The target is a bacterial DUF3800 domain-containing protein.

Target sequence: MYQIYVDDSRDGHLCVFSALAVFSDRWREAFSMVRQFRRDLRDRDGIPVHTEFHAWKFVSGRGRLGERIVPKVRRCEIFKDALRMVAGLPGARLFSVVFPAHAEERAFERLLNRIHRTMEAWDSRAIRICDQGKETVYTRLTRRMGVYNPIPSCYGTWPGTGRMRNIPIDRILEDPVFKRSDPSYFIQLVDFCAYSLLRQERPIPSKTRYGLDQAFALLSPIYVREASRHDPDGIIRP

Starting binder sequence: GLLGLGDDSSPEEIARLERMAEDLAAIIAAIRDSPDYSDDEDDDEDEEYAERHATPAQRELDLYFLMFDEVLEALARRRR

This is the structural model for those sequences.
């Protein structure tokens, strides 16, 4: 079974999602690595282990990280180091979605459909853990798609059912679990993943100077490439 | 750069750059610790909106961070 941490990042043009899937049997090992990463930041940079990270604020120099002032260049190196650590987590895989900003609900539906199909292929199941803020919309979509989820065939028709087939997302268990990011390292890390995807797709000068437009590529070892046949990195697009 | 730093690697110039770095860190800390400064602007996900609507204090802080990075880069170059 997988625990899948989901977050989005957006600007006026794009809405992106990252879904960090951690295999339950490897979760304690992955968490131990994340905890050690935070302890290393405490010892090296003076950042308390309980300091909450928000991706764009972190790399922009916003927010208090501890008694010391951590310069932006160091914050951006920490951001990239965090992505390298995520790429090395045992049993971790990453789903990625890039849609137009106005199509957030469609992007979330496509993400769930691809997670479901991937869980079928892996003979597994998943629960989702989401950042707080969109409980009503995501819960409503989940409950509908668990019962009625009409999917068109990629070949024009389904055998015996015509153009559409009901494929409930029954490999995704329960309503989404909504957590605050301040007690959850994995929610903070999936925020970093989503932000790195946004900066790859939408570079801005204030972050390109620190190489953040190339940071998403650090996650390449864990991409679920089979999540999209039309993108070499498995990025789900319209 | 913003500070117009040269390539002098004398012990005096390195000491001056180290003092500048300390001063910039102290300025950044003072701005953040000011009762007039707030990081509790909306928690929306739109960074570009937040940058366009940055307060004067937030814009000043951003400038001091750029200066801080420039001084630290200059120190790093002199130690290579």
């Amino acid at each position: 079974m997988y625990q899948i941490y989901v977050d989005d990042s957006r600007d006026g043009h794009l809405c992106v999602f990252s879904a960090l899937a951690v295999f339950s049997d490897r979760w304690r090992e992955a968490f131990s690595m994340v905890r050690q990463f935070r302890r290393d930041l405490r010892d090296r940079d003076g950042i308390p282990v309980h300091t909450e990270f928000h991706a764009w604020k972190f790399v922009s120099g916003r927010g208090r990280l501890g008694e010391r002032i951590v310069p932006k260049v160091r914050r951006c190196e920490i951001f990239k180091d965090a992505l390298r650590m995520v790429a090395g987590l045992p049993g971790a895989r990453l789903f990625s979605v890039v849609f137009p900003a106005h199509a957030e609900e469609r992007a979330f539906e496509r993400l769930l459909n691809r997670i479901h199909r991937t869980m079928e292929a892996w003979d597994s199941r998943a629960i989702r853990i989401c950042d707080q803020g969109k409980e009503t919309v995501y819960t409503r979509l989940t409950r509908r798609m668990g019962v009625y989820n009409p999917i068109p065939s990629c070949y024009g028709t389904w055998p015996g059912t015509g153009r559409m087939r009901n494929i409930p997302i029954d490999r995704i268990l329960e309503d989404p679990v909504f957590k605050r990011s301040d007690p959850s390292y994995f929610i903070q890390l999936v925020d970093f993943c989503a932000y790195s995807l946004l900066r790859q797709e939408r570079p801005i000068p204030s972050k390109t100077r620190y190489g953040l437009d190339q940071a998403f590529a650090l996650l390449s070892p864990i991409y679920v490439r089979e999540a999209s046949r039309h993108d070499p990195d498995g990025i789900i697009r319209p | 750069g913003l500070l117009g730093l040269g390539d002098d690697s004398s012990p005096e110039e390195i000491a001056r750059l180290e003092r500048m770095a300390e001063d910039l860190a102290a300025i950044i800390a003072a701005i953040r610790d000011s009762p007039d400064y707030s990081d509790d602007e909306d928690d929306d996900e739109d960074e570009e909106y937040a940058e366009r609507h940055a307060t004067p204090a937030q814009r000043e802080l951003d400038l001091y961070f750029l200066m801080f990075d420039e001084v630290l880069e200059a120190l790093a170059r002199r130690r290579r």

Every structure and every change in binding described here is a prediction, not a measurement.

We begin with two mutations in the binder, Glu47→Asp and Phe65→Asp. Glu47, in helix 3, lies against the target's Trp56 and Tyr195, hydrogen-bonds to Ser60 and Tyr195, and forms salt bridges with Arg199 and Lys207. Phe65, in helix 4, rests on the target's Gly61, Ile69, Pro71 and Lys72. The predicted outcome is a steep decline in binding. The mutant cannot be placed reliably on the target. Perhaps the shorter acid falls short of its partners, or a charge suits the ring's site poorly; we cannot separate the two.

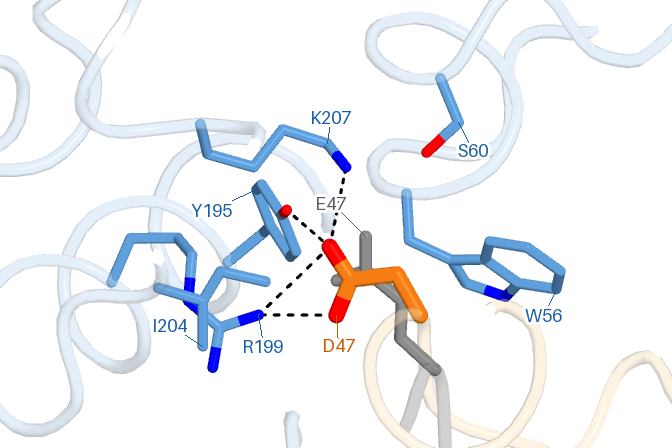
Glu47→Asp, with the old side chain in gray, the new one in orange, and target residues including Trp56, Tyr195, Arg199 and Lys207 in blue. Only one of the repeated predictions is pictured each time, with dashes for its possible hydrogen bonds; the text goes by what most predictions agree on, which may be fewer bonds.

Now take Phe65→Asn alone, replacing that same ring with a small amide. Versus the parent sequence, our best design so far, this mutant probably binds about equally well. Asn65 gives up the target's Ile69 and Pro71 but still touches Gly61 and Lys72, and it hydrogen-bonds to the Gly61 backbone. The binder's Tyr37 also gains a bond to the target's Gly63 backbone. These polar contacts may make up for the lost packing.

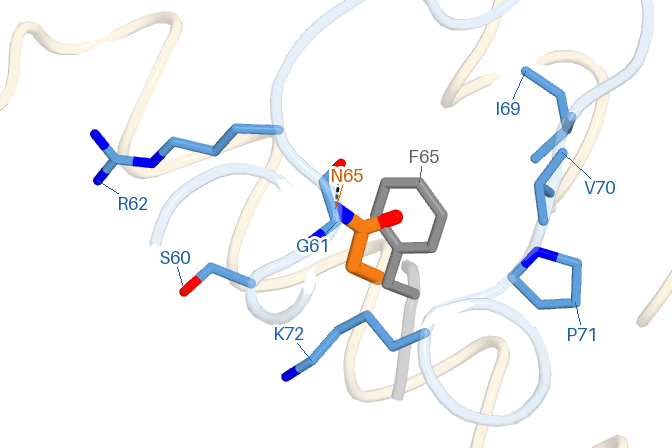
Phe65→Asn beside the target's Gly61, Ile69, Pro71 and Lys72.

Asp44→Lys reverses the charge of a binder loop residue that only grazes the target's Trp56. It is predicted to be neutral for binding. Lys44 bonds to Trp56 through its backbone, which suggests that the side chain matters little. The binder's Glu48 picks up the target's Arg202 and Ile204, with no evident net benefit.

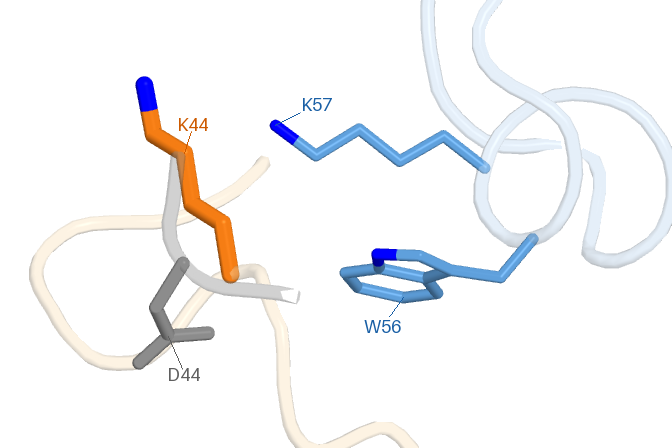
Asp44→Lys near the target's Trp56 and Lys57.

We return to the binder's ring on the target's Ile69 and Pro71, with Phe65→Ile. The computed result is a large loss of binding, and no dependable bound arrangement emerges. Since asparagine is tolerated, being hydrophobic is apparently not enough. Isoleucine branches close to the backbone, which may fit badly here.

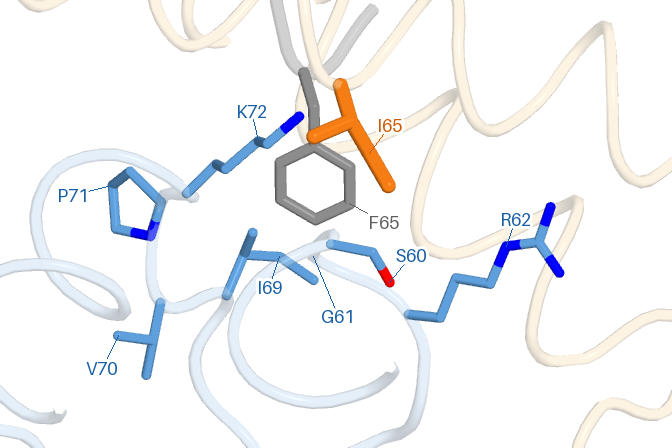
Phe65→Ile with the target's Gly61, Ile69, Pro71 and Lys72.

Next come Ala25→Lys and Leu72→Asp. The binder's Ala25, in helix 1, touches the target's Ile69, while its Leu72, in helix 4, touches Pro71. This mutant is expected to bind far more weakly than the parent sequence. Lys25 still meets Ile69, but Asp72 only brushes the target's Pro71 and Val73, and the binder's Ala29 loses Ile69. Both mutations put charges against nonpolar side chains, so either could be responsible.

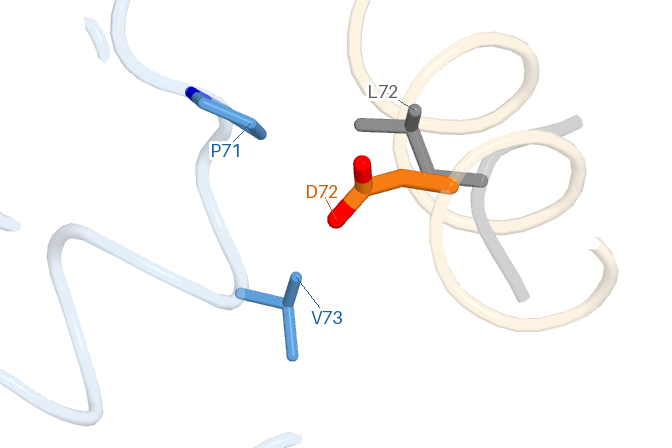
Leu72→Asp near the target's Pro71 and Val73.

Consider Asp42→Tyr with Phe65→Val. Asp42, in binder helix 2, hardly reaches the target's Lys57, while Phe65 covers the patch around Pro71. The pair is predicted to be strongly unfavorable. Tyr42 makes a backbone hydrogen bond to Lys57, but Val65 keeps only the target's Lys72, and the binder's Ala29 again loses Ile69. Valine branches as isoleucine does, making it the likelier suspect, though the tyrosine may contribute.

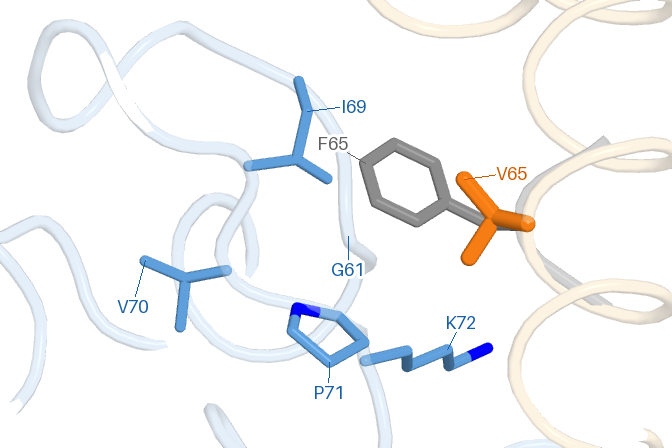
Phe65→Val with the target's Gly61, Ile69, Pro71 and Lys72.

Phe68→Tyr adds a hydroxyl to another helix 4 ring, which also sits on the target's Ile69 and Pro71. Predicted binding is essentially unchanged. Tyr68 keeps the same partners, so presumably the ring does the work and the hydroxyl is simply accommodated.

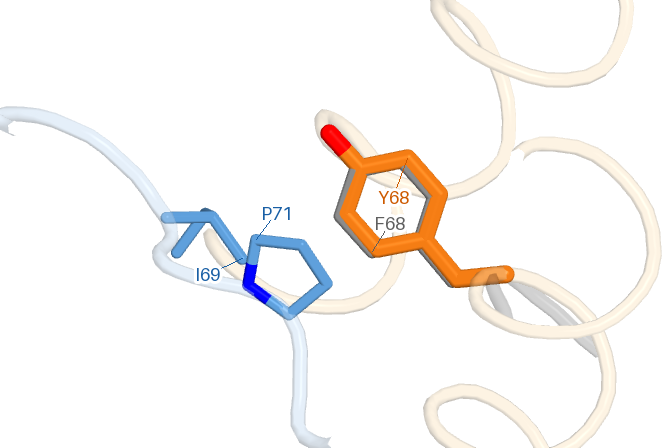
Phe68→Tyr against the target's Ile69 and Pro71.

Now we pair Gln58→Lys with Leu72→Ala, both in binder helix 4. Gln58 leans on the target's Arg62, and Leu72 on Pro71. This mutant is probably a stronger binder, and it becomes the parent sequence. Both contacts survive, although Lys58 brings a positive charge close to Arg62. In helix 3, the binder's Glu47 and Glu48 now lie against the target's Ile204, and Glu48 forms a salt bridge with Arg202, while Ala50 leaves Trp56. But that Glu48 gain also accompanies the neutral Asp44→Lys, so the contacts do not really explain the improvement, and neither mutation gets individual credit.

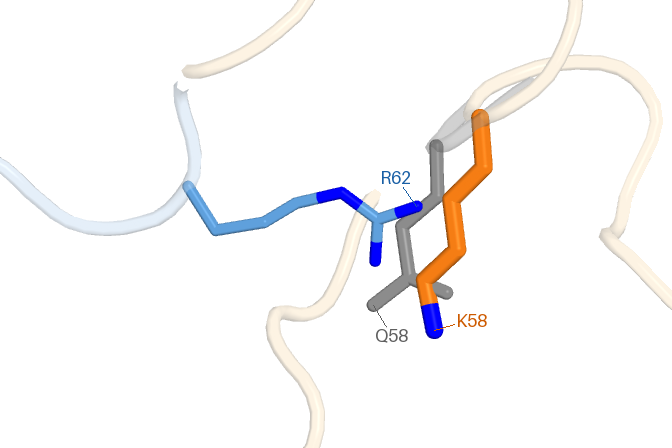
Gln58→Lys beside the target's Arg62.

On this background we make Asp43→Glu and Glu51→Thr. The binder's Asp43 skims the target's Trp56 and Lys57, whereas Glu51 hydrogen-bonds to Ser206 and pairs with Lys207. The combination is computed to be very unfavorable. Glu43 makes a backbone bond to Lys57, but Thr51 finds no lasting partner. The binder's Glu47 and Glu48 lose Ile204, and Glu48 trades Arg202 for the target's Gly12 backbone. Losing the acid at 51 plausibly loosens helix 3, although that mutation is not isolated.

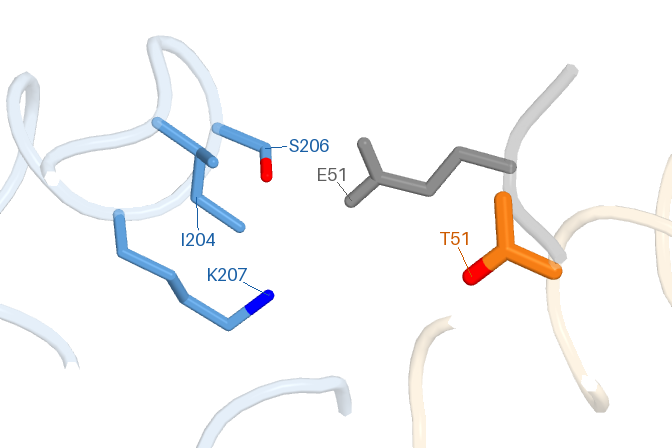
Glu51→Thr near the target's Ile204, Ser206 and Lys207.

Glu51→Arg alters that same partner of the target's Ser206 and Lys207, together with Leu66→Asp, at a binder residue resting on the target's Arg209. The predicted outcome is a sharp decline. Arg51 makes no stable contact, and the binder's Glu47 loses its packing against Tyr195 and Ile204. New salt bridges, including one from Asp66 to the target's Lys72, do not compensate. This again suggests that Lys207 favors an acidic partner, though losing the leucine may also cost something.

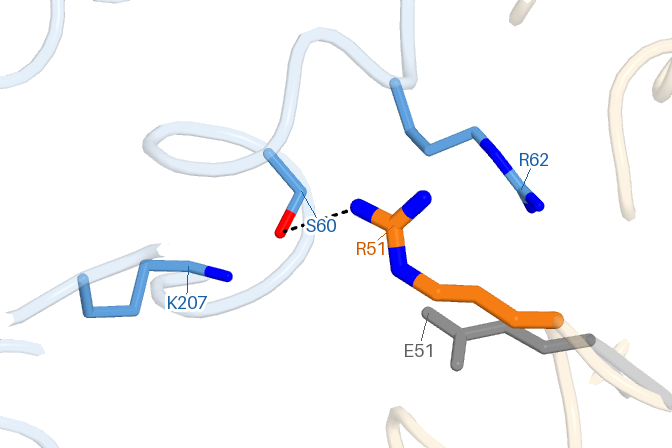
Glu51→Arg with the target's Ser60, Arg62 and Lys207, the old binder superimposed on the new pose.

Over in binder helix 1, we try Arg32→Tyr. The arginine bonds to the target's Gly63 backbone and lies along Arg64, close to the like-charged Arg75. The mutant is expected to bind more strongly, and we carry it forward as the parent sequence. Tyr32 hydrogen-bonds to Arg75 and to the backbones of Gly61 and Gly63, while nestling against Gly63, Arg64 and Ile69. The binder's Ala29 and Tyr37 add backbone-level bonds to the same target loop. The likely explanation is that a neutral ring relieves repulsion while supplying both packing surface and a hydroxyl.

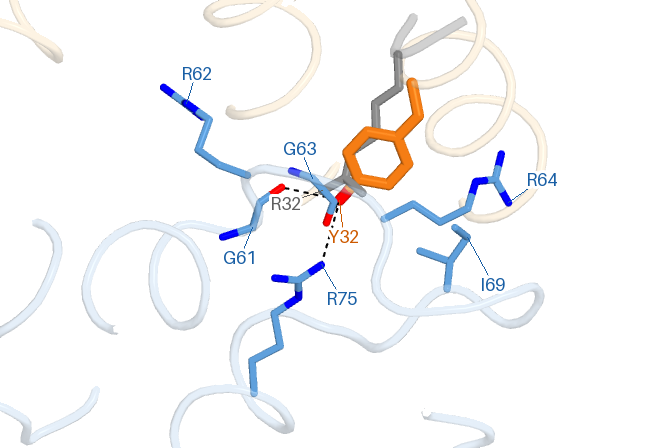
Arg32→Tyr among the target's Gly61, Gly63, Arg64, Ile69 and Arg75.

Then come Ala29→Leu and Phe65→Gln. Both original binder residues touch the target's Ile69; Ala29 also has a backbone bond to Arg64, and Phe65 reaches Gly61, Pro71 and Lys72. Together the mutations are predicted to be unfavorable. Leu29 keeps its bond but packs against Arg64 instead, and Gln65 retains only Gly61 and Lys72, without asparagine's hydrogen bond. The binder's Tyr32 loses both Ile69 and its Gly63 bond. Uncovering Ile69 may be the cost.

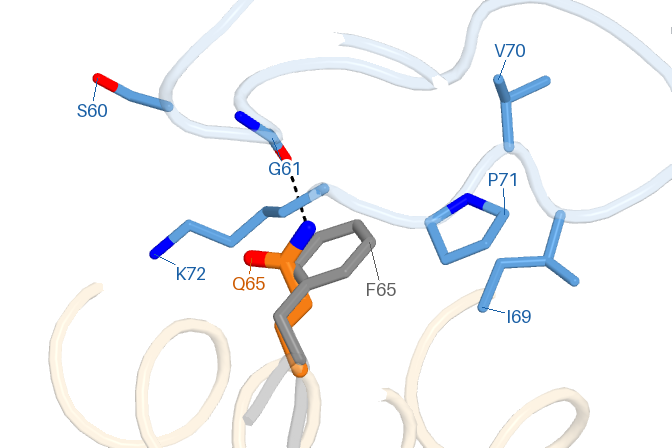
Phe65→Gln with the target's Gly61, Ile69, Pro71 and Lys72.

Phe65→Met with Phe68→Leu replaces both binder rings that cover the target's Ile69 and Pro71. The modelled result is a decline in binding. Met65 touches the target's Gly61 and Lys72, and Leu68 touches Pro71, but neither reaches Ile69. These side chains seem to cover the patch less well, and a new contact between the binder's Leu61 and the target's Arg62 does not make up the difference.

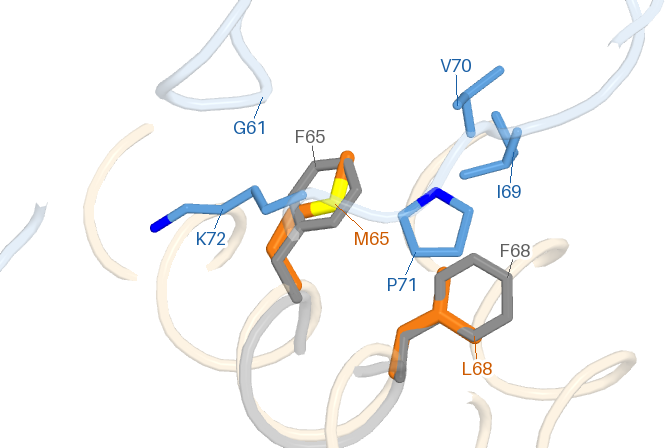
Phe65→Met and Phe68→Leu near the target's Gly61, Ile69, Pro71 and Lys72.

We revisit Phe65→Asp, removing the ring from that patch, now alongside Arg80→Gln at the binder's tip, which has no persistent target contact. This mutant is probably far weaker than the parent sequence. Gln80 remains unengaged, Asp65 touches only the target's Lys72, and the binder's Tyr32 loses its bond to Gly63. Suspicion falls on the aspartate, which, unlike asparagine, cannot donate a side-chain hydrogen bond to the target's backbone.

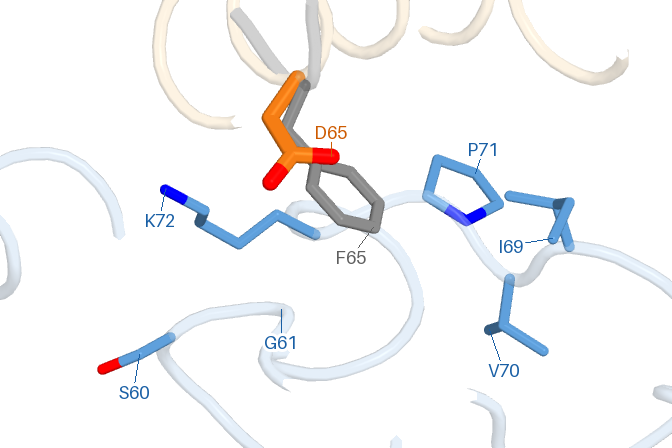
Phe65→Asp with the target's Gly61, Ile69, Pro71 and Lys72.

Glu73→Ile changes a binder helix 4 residue lying against the target's Val73. It is computed to be neutral for binding. Ile73 keeps that contact and adds none, suggesting that this spot is fairly indifferent to polarity.

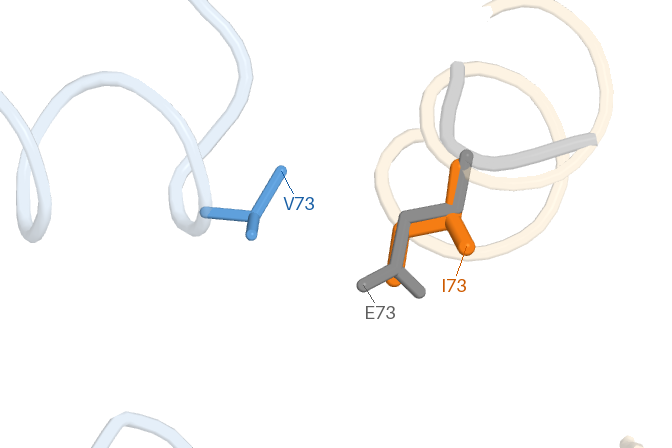
Glu73→Ile beside the target's Val73.

The best design overall therefore carries Arg32→Tyr, Gln58→Lys and Leu72→Ala. It is predicted to bind far better than the starting design, with a confidently modelled interface.

Final binder sequence: GLLGLGDDSSPEEIARLERMAEDLAAIIAAIYDSPDYSDDEDDDEDEEYAERHATPAKRELDLYFLMFDEVAEALARRRR

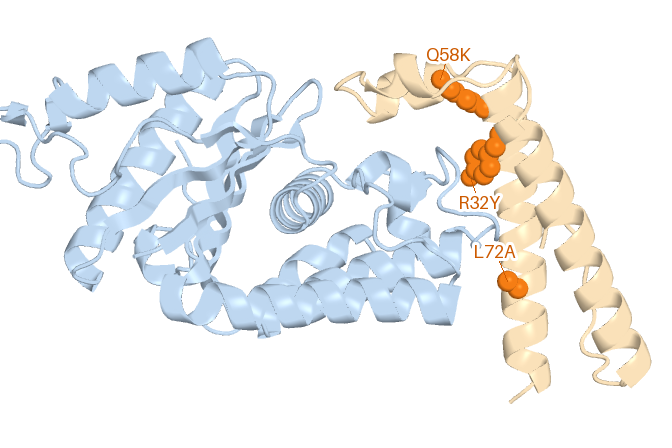
The final complex, with the target in pale blue, the binder in pale orange, and side chains that differ from the start as orange spheres.

So what does this target want? The predictions favor covering its Ile69 and Pro71 with aromatic rings at binder positions 65 and 68, with alanines at 25, 29 and 72 alongside. Tyrosine serves equally at 68, and asparagine is the only substitute at 65 that holds level. At binder position 32, they favor tyrosine, which bonds to the target's glycine-rich loop and Arg75.

They also favor keeping the binder's Glu47 and Glu51 opposite the target's basic patch around Arg199 and Lys207. The binder's Asp33 and Asp62 pair with the target's Arg64 and Arg62, and its Asp69 bonds to the Lys72 and Val73 backbone and to Tyr210, though these acids go untested. Binder positions 44 and 73 look tolerant, and Lys58 is supported only in company with Ala72.

The predictions argue against isoleucine at binder position 65 and, less directly because the evidence comes from paired mutations, against valine or aspartate there, charges at 25 and 72, and losing the acid at 51.